# Designing an antibody Fv against a PqqD family protein

The starting design is an antibody Fv of 229 residues, and the model cannot place it reliably on its target, a PqqD family protein from Pseudonocardia (the sequence may be a single domain of it). Nothing here is assayed: all structures and effects on binding are predictions.

Target: MEISRPDSADRLLCDEMGTAMWIVLCQESWQLGDAVASLARTWDADPWSIRDQMCDWIADLTDAGVLQH

Starting design: VH: EVQLQQSGGELAKPGASVKMSCKSSGYTSRDRFFHWAKQAAGAGLEWIGYIFAAIGDTAYNAAFKGKATLAADKSSSTAYMAAAALTSEDSAVYYCARGKSPIILYWGQGTTLTVSS VL: DVLMTQAPLTLPVSLGDQASISCRSSQASLYNKGSRGFEWYLQKPGQSPALLIYKVSNRFSGVPDRFSGSGSGTDFTLKISRVEAEDLGVYYCFQGNVNTGTFGGGTKLEIK

Predicted starting complex, target first:
């Protein structure tokens, strides 16, 4: 999946994990706990590990200017 | 070194509102959670909730839904807690703290709220 | 909602005694693939709380090895092998999941 800043030609290519995290965050209206629970359930994974990865990934998007707050 | 500086003590009348602040310094962009806790005089700690400043995500203890509102300003590294419809039961020391939930690494000095009867 | 029950509420000791503090949660964590959501905090007199044990049994940096944590499911224990004066204060357990958290009621460790 490819994500880009609205005001930049720069783009962030997402691997399979990044794509899944983006989809589930959108599906859960960016409610972190719900997104983590959904993805962990879907992948039968440790929700604390998913949370750590999702938080780090959100930080990456923020550093790249993809998220506005 | 990581530091959390909370706003000064507050004196309020019943029915009023208050907004207190917690400014963080010395942290990285990866330490993104601000937690809040209440400790009334002679009582234990009650977890109020957190805010994930990067996306504005909040989570609350059910007991504080409708009482407390958490906000953050990422550009100034400052978290805020507002409380409305104050009663004497809201008199307490309020702590902010920083870290990954549930791990809380650094605690502020506390803000004392006194609601006069 | 998870209820965390600590026992005892007050634990009087002599210096050098062993001490044991228990914490029981009303519900096991839904995310049992690791005991990552359980911690112990110490609040010394006149101070803010400080992290002591995380992930049930891991001592935080600078915490002496006389502190040990154990437990699983709904039952958790903090032990102090030889109580020192600097250990006095109120101990809180904490259980969280990915979007909630609850402190126990506290156990005051004090001199007899």
């Amino acid at each position: 999946m490819e994500i880009s800043r609205p005001d930049s030609a720069d783009r962030l290519l997402c691997d399979e994990m990044g794509t899944a995290m983006w989809i589930v965050l959108c599906q859960e209206s960016w409610q972190l706990g719900d997104a983590v629970a959904s993805l962990a359930r879907t992948w039968d994974a440790d929700p604390w590990s998913i949370r750590d990865q999702m938080c780090d990934w959100i930080a990456d998007l923020t550093d790249a200017g993809v998220l506005q707050h | 070194e990581v530091q959390l500086q909370q706003s000064g003590g507050e004196l309020a009348k019943p029915g009023a509102s208050v907004k207190m602040s917690c400014k963080s310094s010395g942290y990285t962009s990866r330490d993104r959670f601000f937690h809040w806790a209440k400790q009334a005089a002679g009582a234990g700690l009650e977890w109020i909730g957190y805010i994930f400043a990067a996306i504005g995500d909040t989570a609350y203890n059910a007991a504080f839904k409708g009482k407390a509102t958490l906000a953050a300003d990422k550009s100034s590294s400052t978290a805020y807690m507002a409380a409305a419809a104050l009663t004497s039961e809201d008199s307490a020391v309020y702590y902010c703290a920083r870290g990954k939930s549930p791990i809380i690494l650094y605690w502020g000095q506390g803000t004392t709220l006194t609601v006069s009867s | 909602d998870v209820l965390m029950t600590q026992a005892p509420l007050t634990l009087p000791v002599s210096l050098g005694d062993q001490a044991s503090i228990s914490c029981r949660s009303s519900q096991a964590s839904l995310y049992n693939k690791g005991s990552r959501g359980f911690e112990w905090y110490l609040q010394k007199p006149g101070q803010s709380p400080a992290l002591l044990i995380y992930k049930v049994s891991n001592r935080f940096s600078g915490v002496p090895d006389r502190f040990s944590g154990s437990g699983s499911g709904t039952d958790f224990t903090l032990k102090i092998s030889r109580v020192e004066a600097e250990d006095l204060g109120v101990y809180y357990c904490f259980q969280g999941n990915v979007n909630t958290g609850t402190f126990g009621g506290g156990t005051k460790l004090e001199i007899k």

Binder residues carry HC (heavy chain) or LC (light chain), and those without a prefix belong to the target. Numbering is sequential along each chain, not by an antibody scheme. Each trial modifies the running best and is compared with it.

## 1. HC position 54

HC A54→P, in CDR-H2, is predicted to be helpful and becomes the running best. The Fv now has a defined pose, with the proline grazing I58, T62 and H69. Such light contact hardly explains the gain; proline restricts the backbone and may hold the loop in a suitable shape.

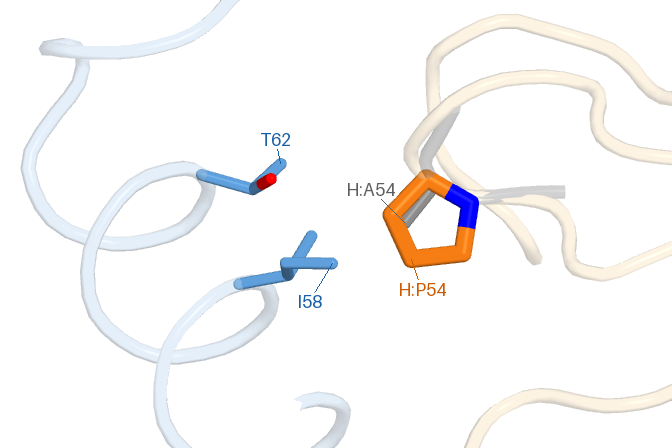
HC A54→P near target I58 and T62, with the old side chain gray, the new one orange and target residues blue. Each close-up shows one of several predicted models, with close polar atoms joined by dashes; the discussion ignores those that don't recur across predictions.

## 2. CDR-H3 and CDR-L3

HC K100→Y, LC N97→Y and LC N99→Y together rank lower and are dropped. HC position 100 still has no stable partner, LC position 97 still brushes W48, and LC position 99 still rests on G33. The contacts do not explain the loss.

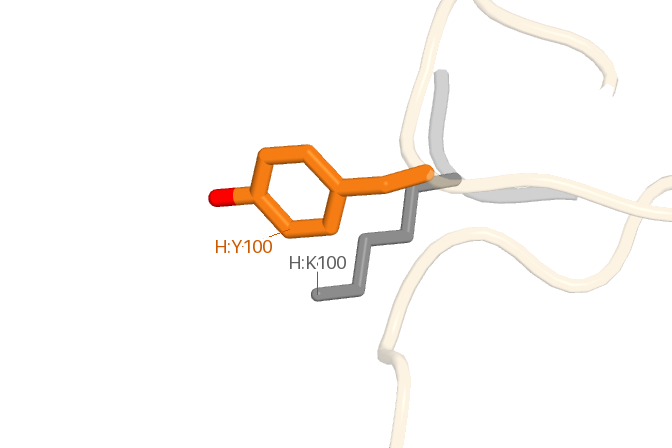
HC K100→Y, with no target residue near enough to draw.

## 3. CDR-H1 and CDR-L1

With HC F33→Y and LC Y31→R, the design is far less likely to bind, by the model, and the pair is discarded. HC F33 lay against L32, R51 and C55, and LC Y31 against P47; now no reliable pose remains. Burying a hydroxyl or trading a ring for a charge could each be costly at these largely nonpolar spots.

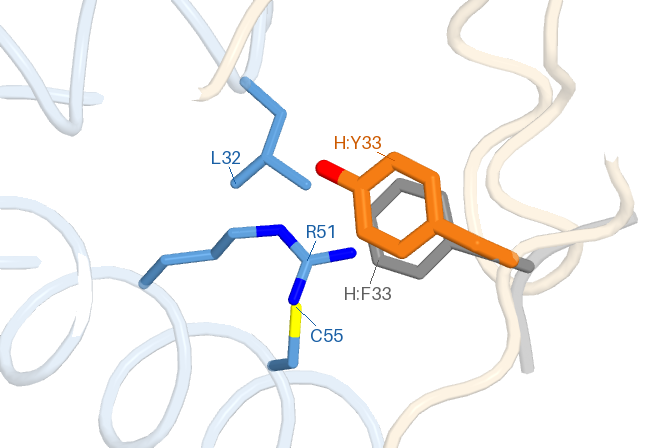
HC F33→Y with target L32, R51 and C55.

## 4. CDR-H2 and CDR-L3

HC I55→N, LC G96→P and LC N99→Y come out far behind in the prediction and are not kept. HC I55 nestled against W30, I58 and H69, while the LC residues touched W48 lightly and G33 more fully. The pose becomes uncertain. Asparagine may suit the hydrophobic patch poorly, or proline may distort CDR-L3.

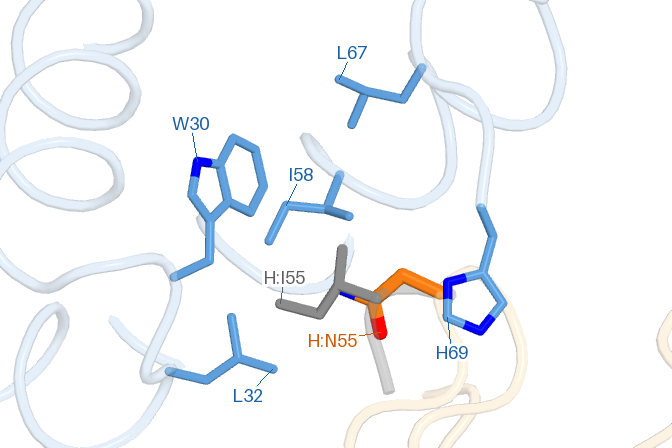
HC I55→N with target W30, L32, I58, L67 and H69.

## 5. LC position 99

LC N99→Y alone is predicted to be harmless but no help, so the running best stands. Tyrosine keeps the G33 contact and reaches D34, hydrogen-bonding to it, while LC V98 gains contact with W48. This suggests that the losses in trials 2 and 4 involve the accompanying substitutions.

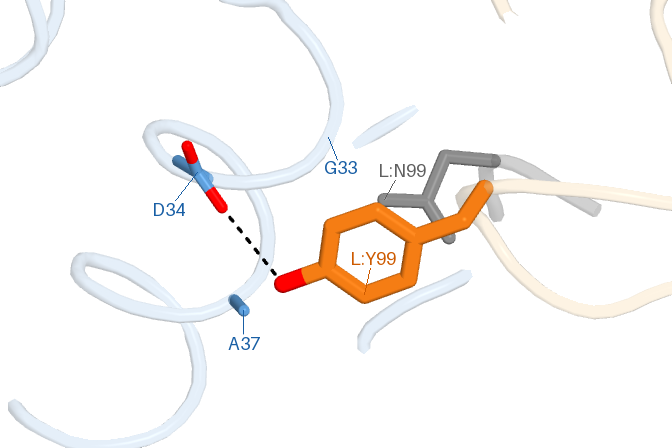
LC N99→Y with target G33, D34 and A37.

## 6. CDR-H2 and CDR-H3

HC G56→D, HC S101→N and HC P102→Y rank higher, and all are carried forward. HC N101 keeps serine's hydrogen bond to R51 and also lies against that residue. HC Y102 takes over proline's contact with W48, and HC position 56 remains without a steady partner.

Nearby, HC Y50 gains a hydrogen bond to R51, as HC F33 and LC V98 lose their packing there. More polar surroundings may suit this arginine, though no substitution can be credited individually.

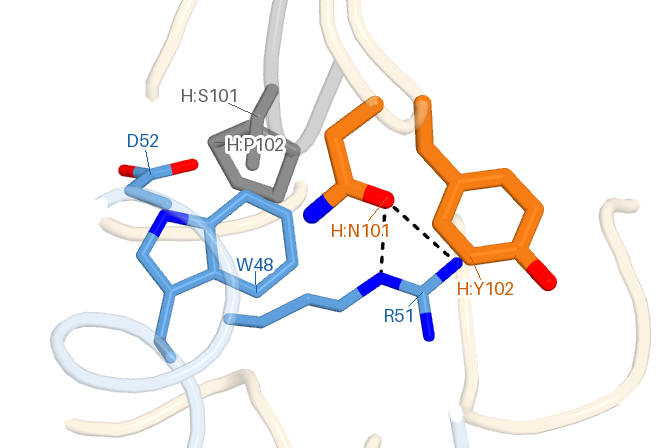
HC S101→N and HC P102→Y with target W48, R51 and D52.

## 7. LC position 37

LC G37→E, in CDR-L1, ranks about level and is not adopted. Glutamate meets W48 more fully than glycine does, but brings its negative charge close to D52. Packing and repulsion may cancel.

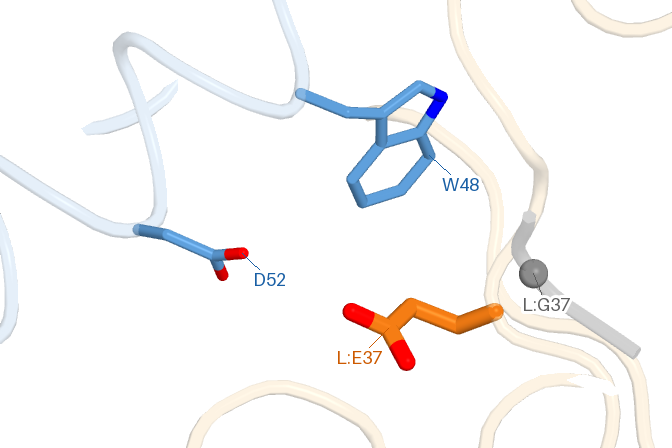
LC G37→E with target W48 and D52.

## 8. HC position 29

HC S29→P, in CDR-H1, leaves the prediction essentially unchanged and is set aside. Serine skims A59; proline skims both A59 and D63, and HC P54 gains a backbone hydrogen bond to H69. These additions seem too marginal to matter.

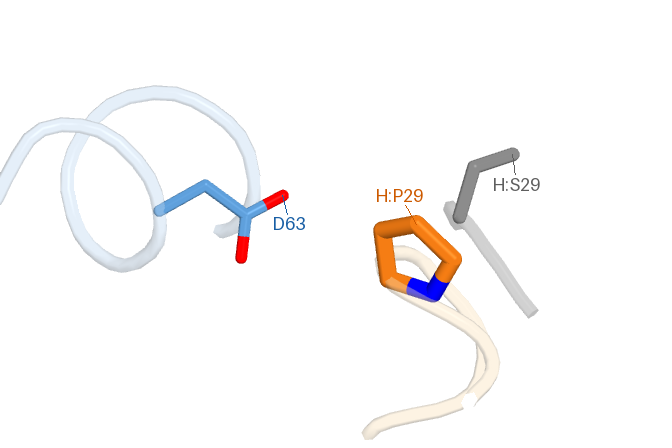
HC S29→P with target D63.

## 9. HC positions 54, 55 and 101

HC P54→H, HC I55→L and HC N101→E are predicted to be very harmful and are rejected. The original residues engaged I58, W30 with I58, and R51, respectively; the variant has no dependable pose. Glutamate might be expected to pair with R51, but any such benefit fails to offset the combined changes, which may reshape CDR-H2.

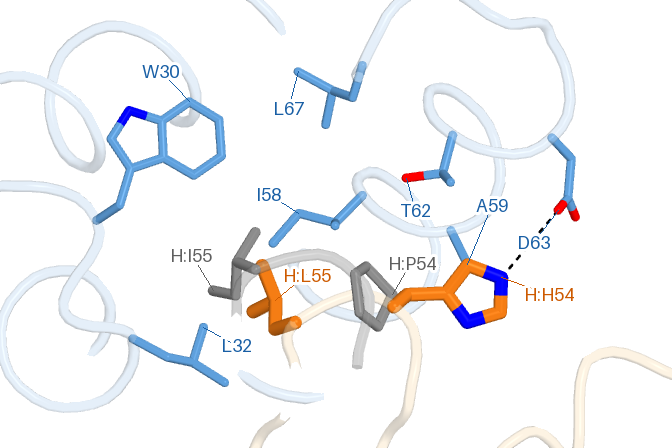
HC I55→L and HC P54→H with target W30, L32, I58, A59, T62, D63 and L67.

## 10. HC position 29 and LC position 36

HC S29→R with LC R36→T comes out behind in the prediction and is dropped. Where serine only skimmed A59, arginine forms salt bridges with D60 and D63, and LC K33 gains one with D44. Threonine, however, gives up the contact LC R36 made with W48. That loss may outweigh the new charge pairs, which often contribute little when exposed to water.

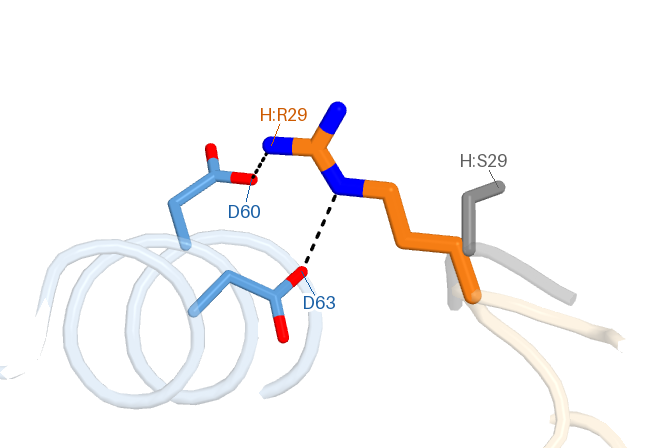
HC S29→R with target D60 and D63.

## 11. The HC CDRs

HC S29→N, HC P54→R and HC N101→F rank far lower, and none is retained. The replaced residues touched A59, I58 and R51, respectively, and the model can no longer settle on a pose. Phenylalanine cannot reproduce asparagine's hydrogen bond to R51, and arginine lacks proline's rigidity; either could contribute.

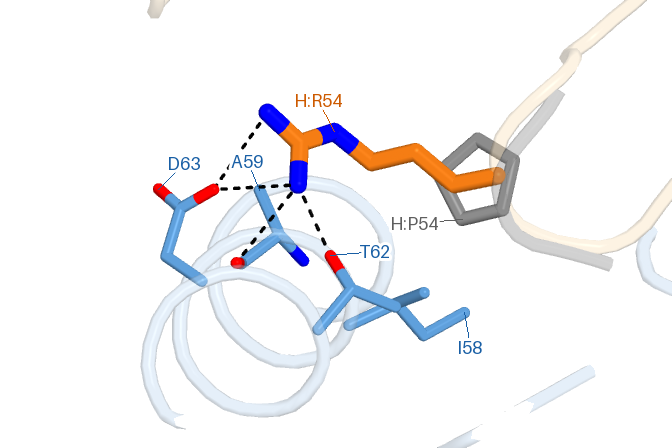
HC P54→R with target I58, A59, T62 and D63.

## 12. LC positions 98 and 99

LC V98→L with LC N99→Y is more likely to bind, by the model, and becomes the running best. Valine only grazed R51, whereas leucine fits against V36, A37 and P47 and makes a backbone hydrogen bond to R51. Tyrosine replaces a now unengaged asparagine, covering G33 and D34 and hydrogen-bonding to D34. HC R32 also gains contact with T62.

Leucine's longer reach plausibly fills a hydrophobic patch. Tyrosine alone was neutral on an earlier background, but leucine is never tried alone, so the credit stays with the pair.

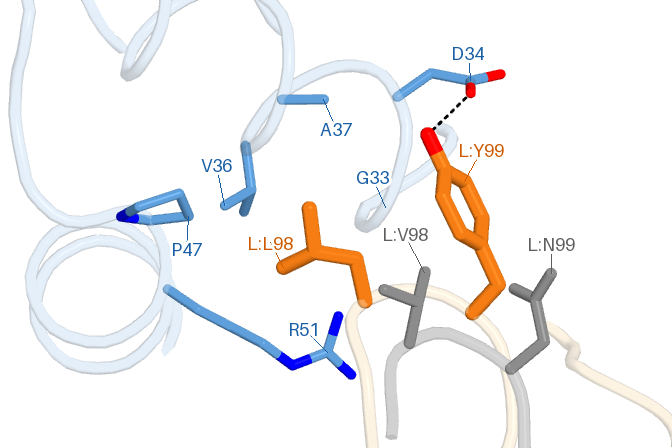
LC V98→L and LC N99→Y with target G33, D34, V36, A37, P47 and R51.

## 13. HC positions 52 and 55

HC F52→V and HC I55→W fall far behind in the prediction and are discarded. HC F52 sat against L32, C55 and I58, and HC I55 against M1, W30 and I58; afterwards the placement is unreliable. Both replacements are hydrophobic, so shape is the likely problem: valine may leave a gap, and tryptophan may crowd its neighbors.

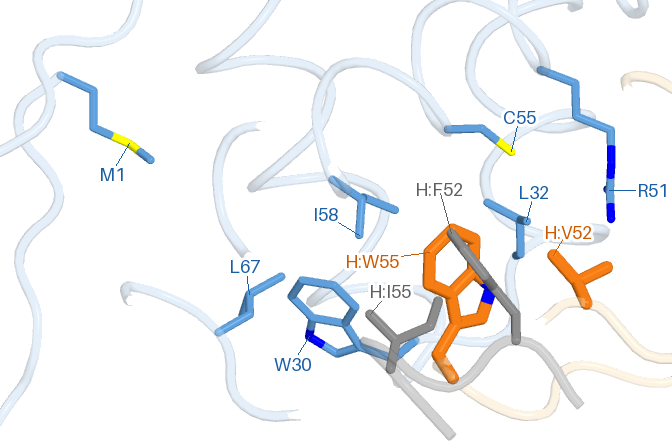
HC I55→W and HC F52→V with target M1, W30, L32, R51, C55, I58 and L67.

## 14. LC position 29

LC S29→V, in CDR-L1, is predicted to be neutral and is not kept. Neither side chain consistently reaches the target, so the added hydrophobic surface apparently has nothing to cover.

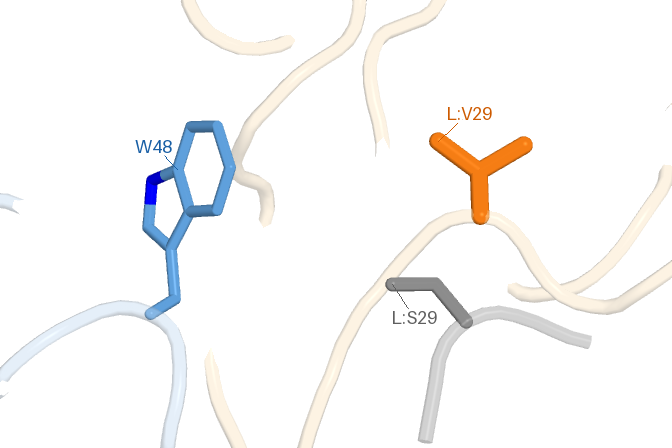
LC S29→V with target W48.

## 15. CDR-H3 and CDR-L1

HC K100→Y, LC S29→L and LC G37→E rank about even with the running best, which stays. By now HC K100 forms a salt bridge with target D56. Tyrosine instead lies along D52 and D56, hydrogen-bonding to the backbone of D52 and to D56.

LC position 29 remains unengaged, and LC E37 again meets W48 while approaching the like charge of D52. LC L98 gains contact with W48, but HC R30 loses its hydrogen bond to the target D56 backbone. Gains and losses appear to balance.

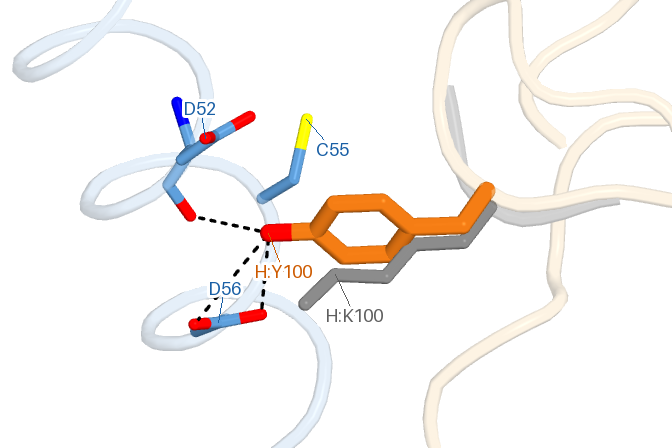
HC K100→Y with target D52, C55 and D56.

## 16. HC position 102 and CDR-L1

HC Y102→W, LC Y31→I and LC N32→F make no clear difference to the prediction and are left out. The HC ring shifts from W48 to R51, while LC F32, replacing an unengaged asparagine, takes up contact with W48. LC I31 only brushes P47 and W48, where tyrosine rested firmly on P47. The coverage seems redistributed rather than improved.

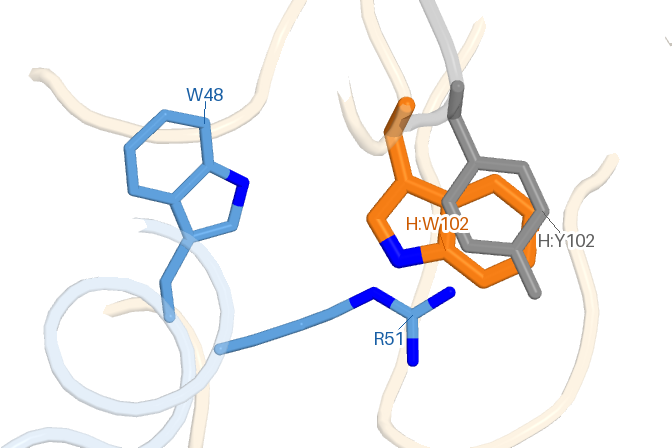
HC Y102→W with target W48 and R51.

## 17. HC position 54 and LC position 99

HC P54→S with LC Y99→Q is predicted to be harmful and is rejected. Serine only skims I58 and T62, where proline sat against I58, and glutamine loses tyrosine's hold on G33 and D34. LC L98 leaves V36 and A37 for W48, and HC D57 loses contact with Q31. Both loops seem to loosen, and their shares of the loss cannot be separated.

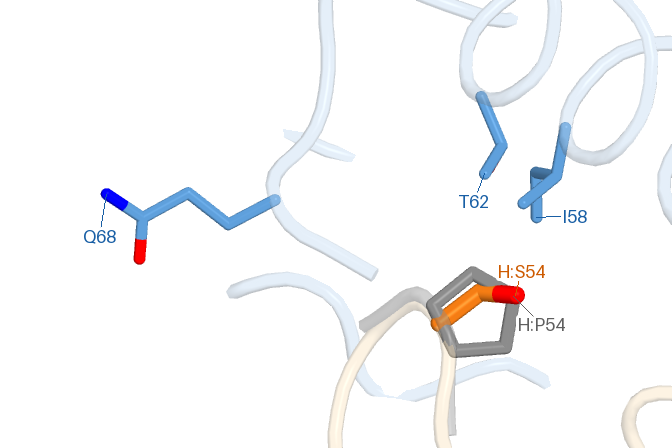
HC P54→S with target I58, T62 and Q68.

## 18. LC position 35

LC S35→T, in CDR-L1, ranks about the same and is not adopted. Serine has no lasting contact, and threonine just reaches W48, probably too lightly to matter.

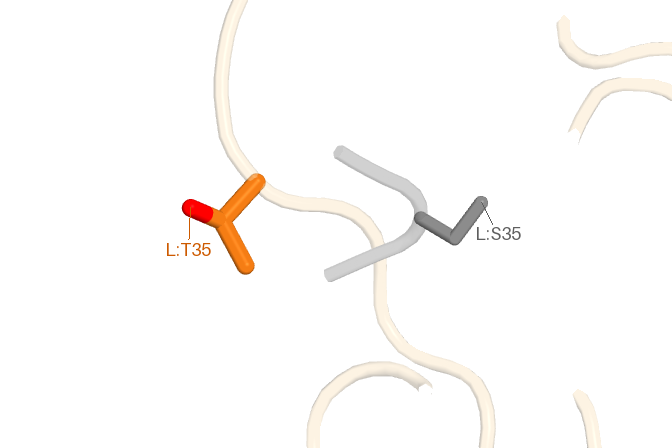
LC S35→T, with the old binder laid onto the new pose and no target residue near enough to draw.

## The resulting design

The overall best comes from trial 12 and carries HC A54→P, HC G56→D, HC S101→N, HC P102→Y, LC V98→L and LC N99→Y. It is far more likely to bind than the start, by the model, although confidence in its interface is only moderate.

Final design: VH: EVQLQQSGGELAKPGASVKMSCKSSGYTSRDRFFHWAKQAAGAGLEWIGYIFAPIDDTAYNAAFKGKATLAADKSSSTAYMAAAALTSEDSAVYYCARGKNYIILYWGQGTTLTVSS VL: DVLMTQAPLTLPVSLGDQASISCRSSQASLYNKGSRGFEWYLQKPGQSPALLIYKVSNRFSGVPDRFSGSGSGTDFTLKISRVEAEDLGVYYCFQGNLYTGTFGGGTKLEIK

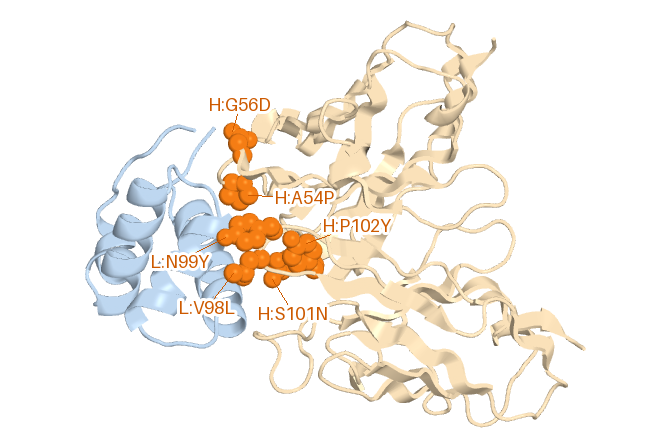
The whole final complex, with the target pale blue, the binder pale orange and side chains that differ from the start as orange spheres.

## What the target wants

The predictions favor closely fitted hydrophobic side chains over W30, L32, C55 and I58, supplied by HC F33, HC F52 and HC I55, with a rigid proline at HC position 54. On the LC side, they favor LC L98 against V36, A37 and P47, together with LC Y99 over G33 and D34.

Around R51, the favored design offers neutral hydrogen-bonding partners, HC Y50 and HC N101, while the rings of HC Y102 and LC Y31 cover W48 and P47. Basic side chains meet the target's aspartates: LC R36 pairs with D46, HC K100 with D56, HC R30 with D60 and HC R32 with D63. HC D56 ends up hydrogen-bonded to H69.

The predictions argue against changing the shape or polarity of HC positions 33, 52, 54 and 55, or replacing HC N101, although those losses all come from combined substitutions. An acid beside D52 and small peripheral changes bring no predicted gain, and extra salt bridges do not guarantee one.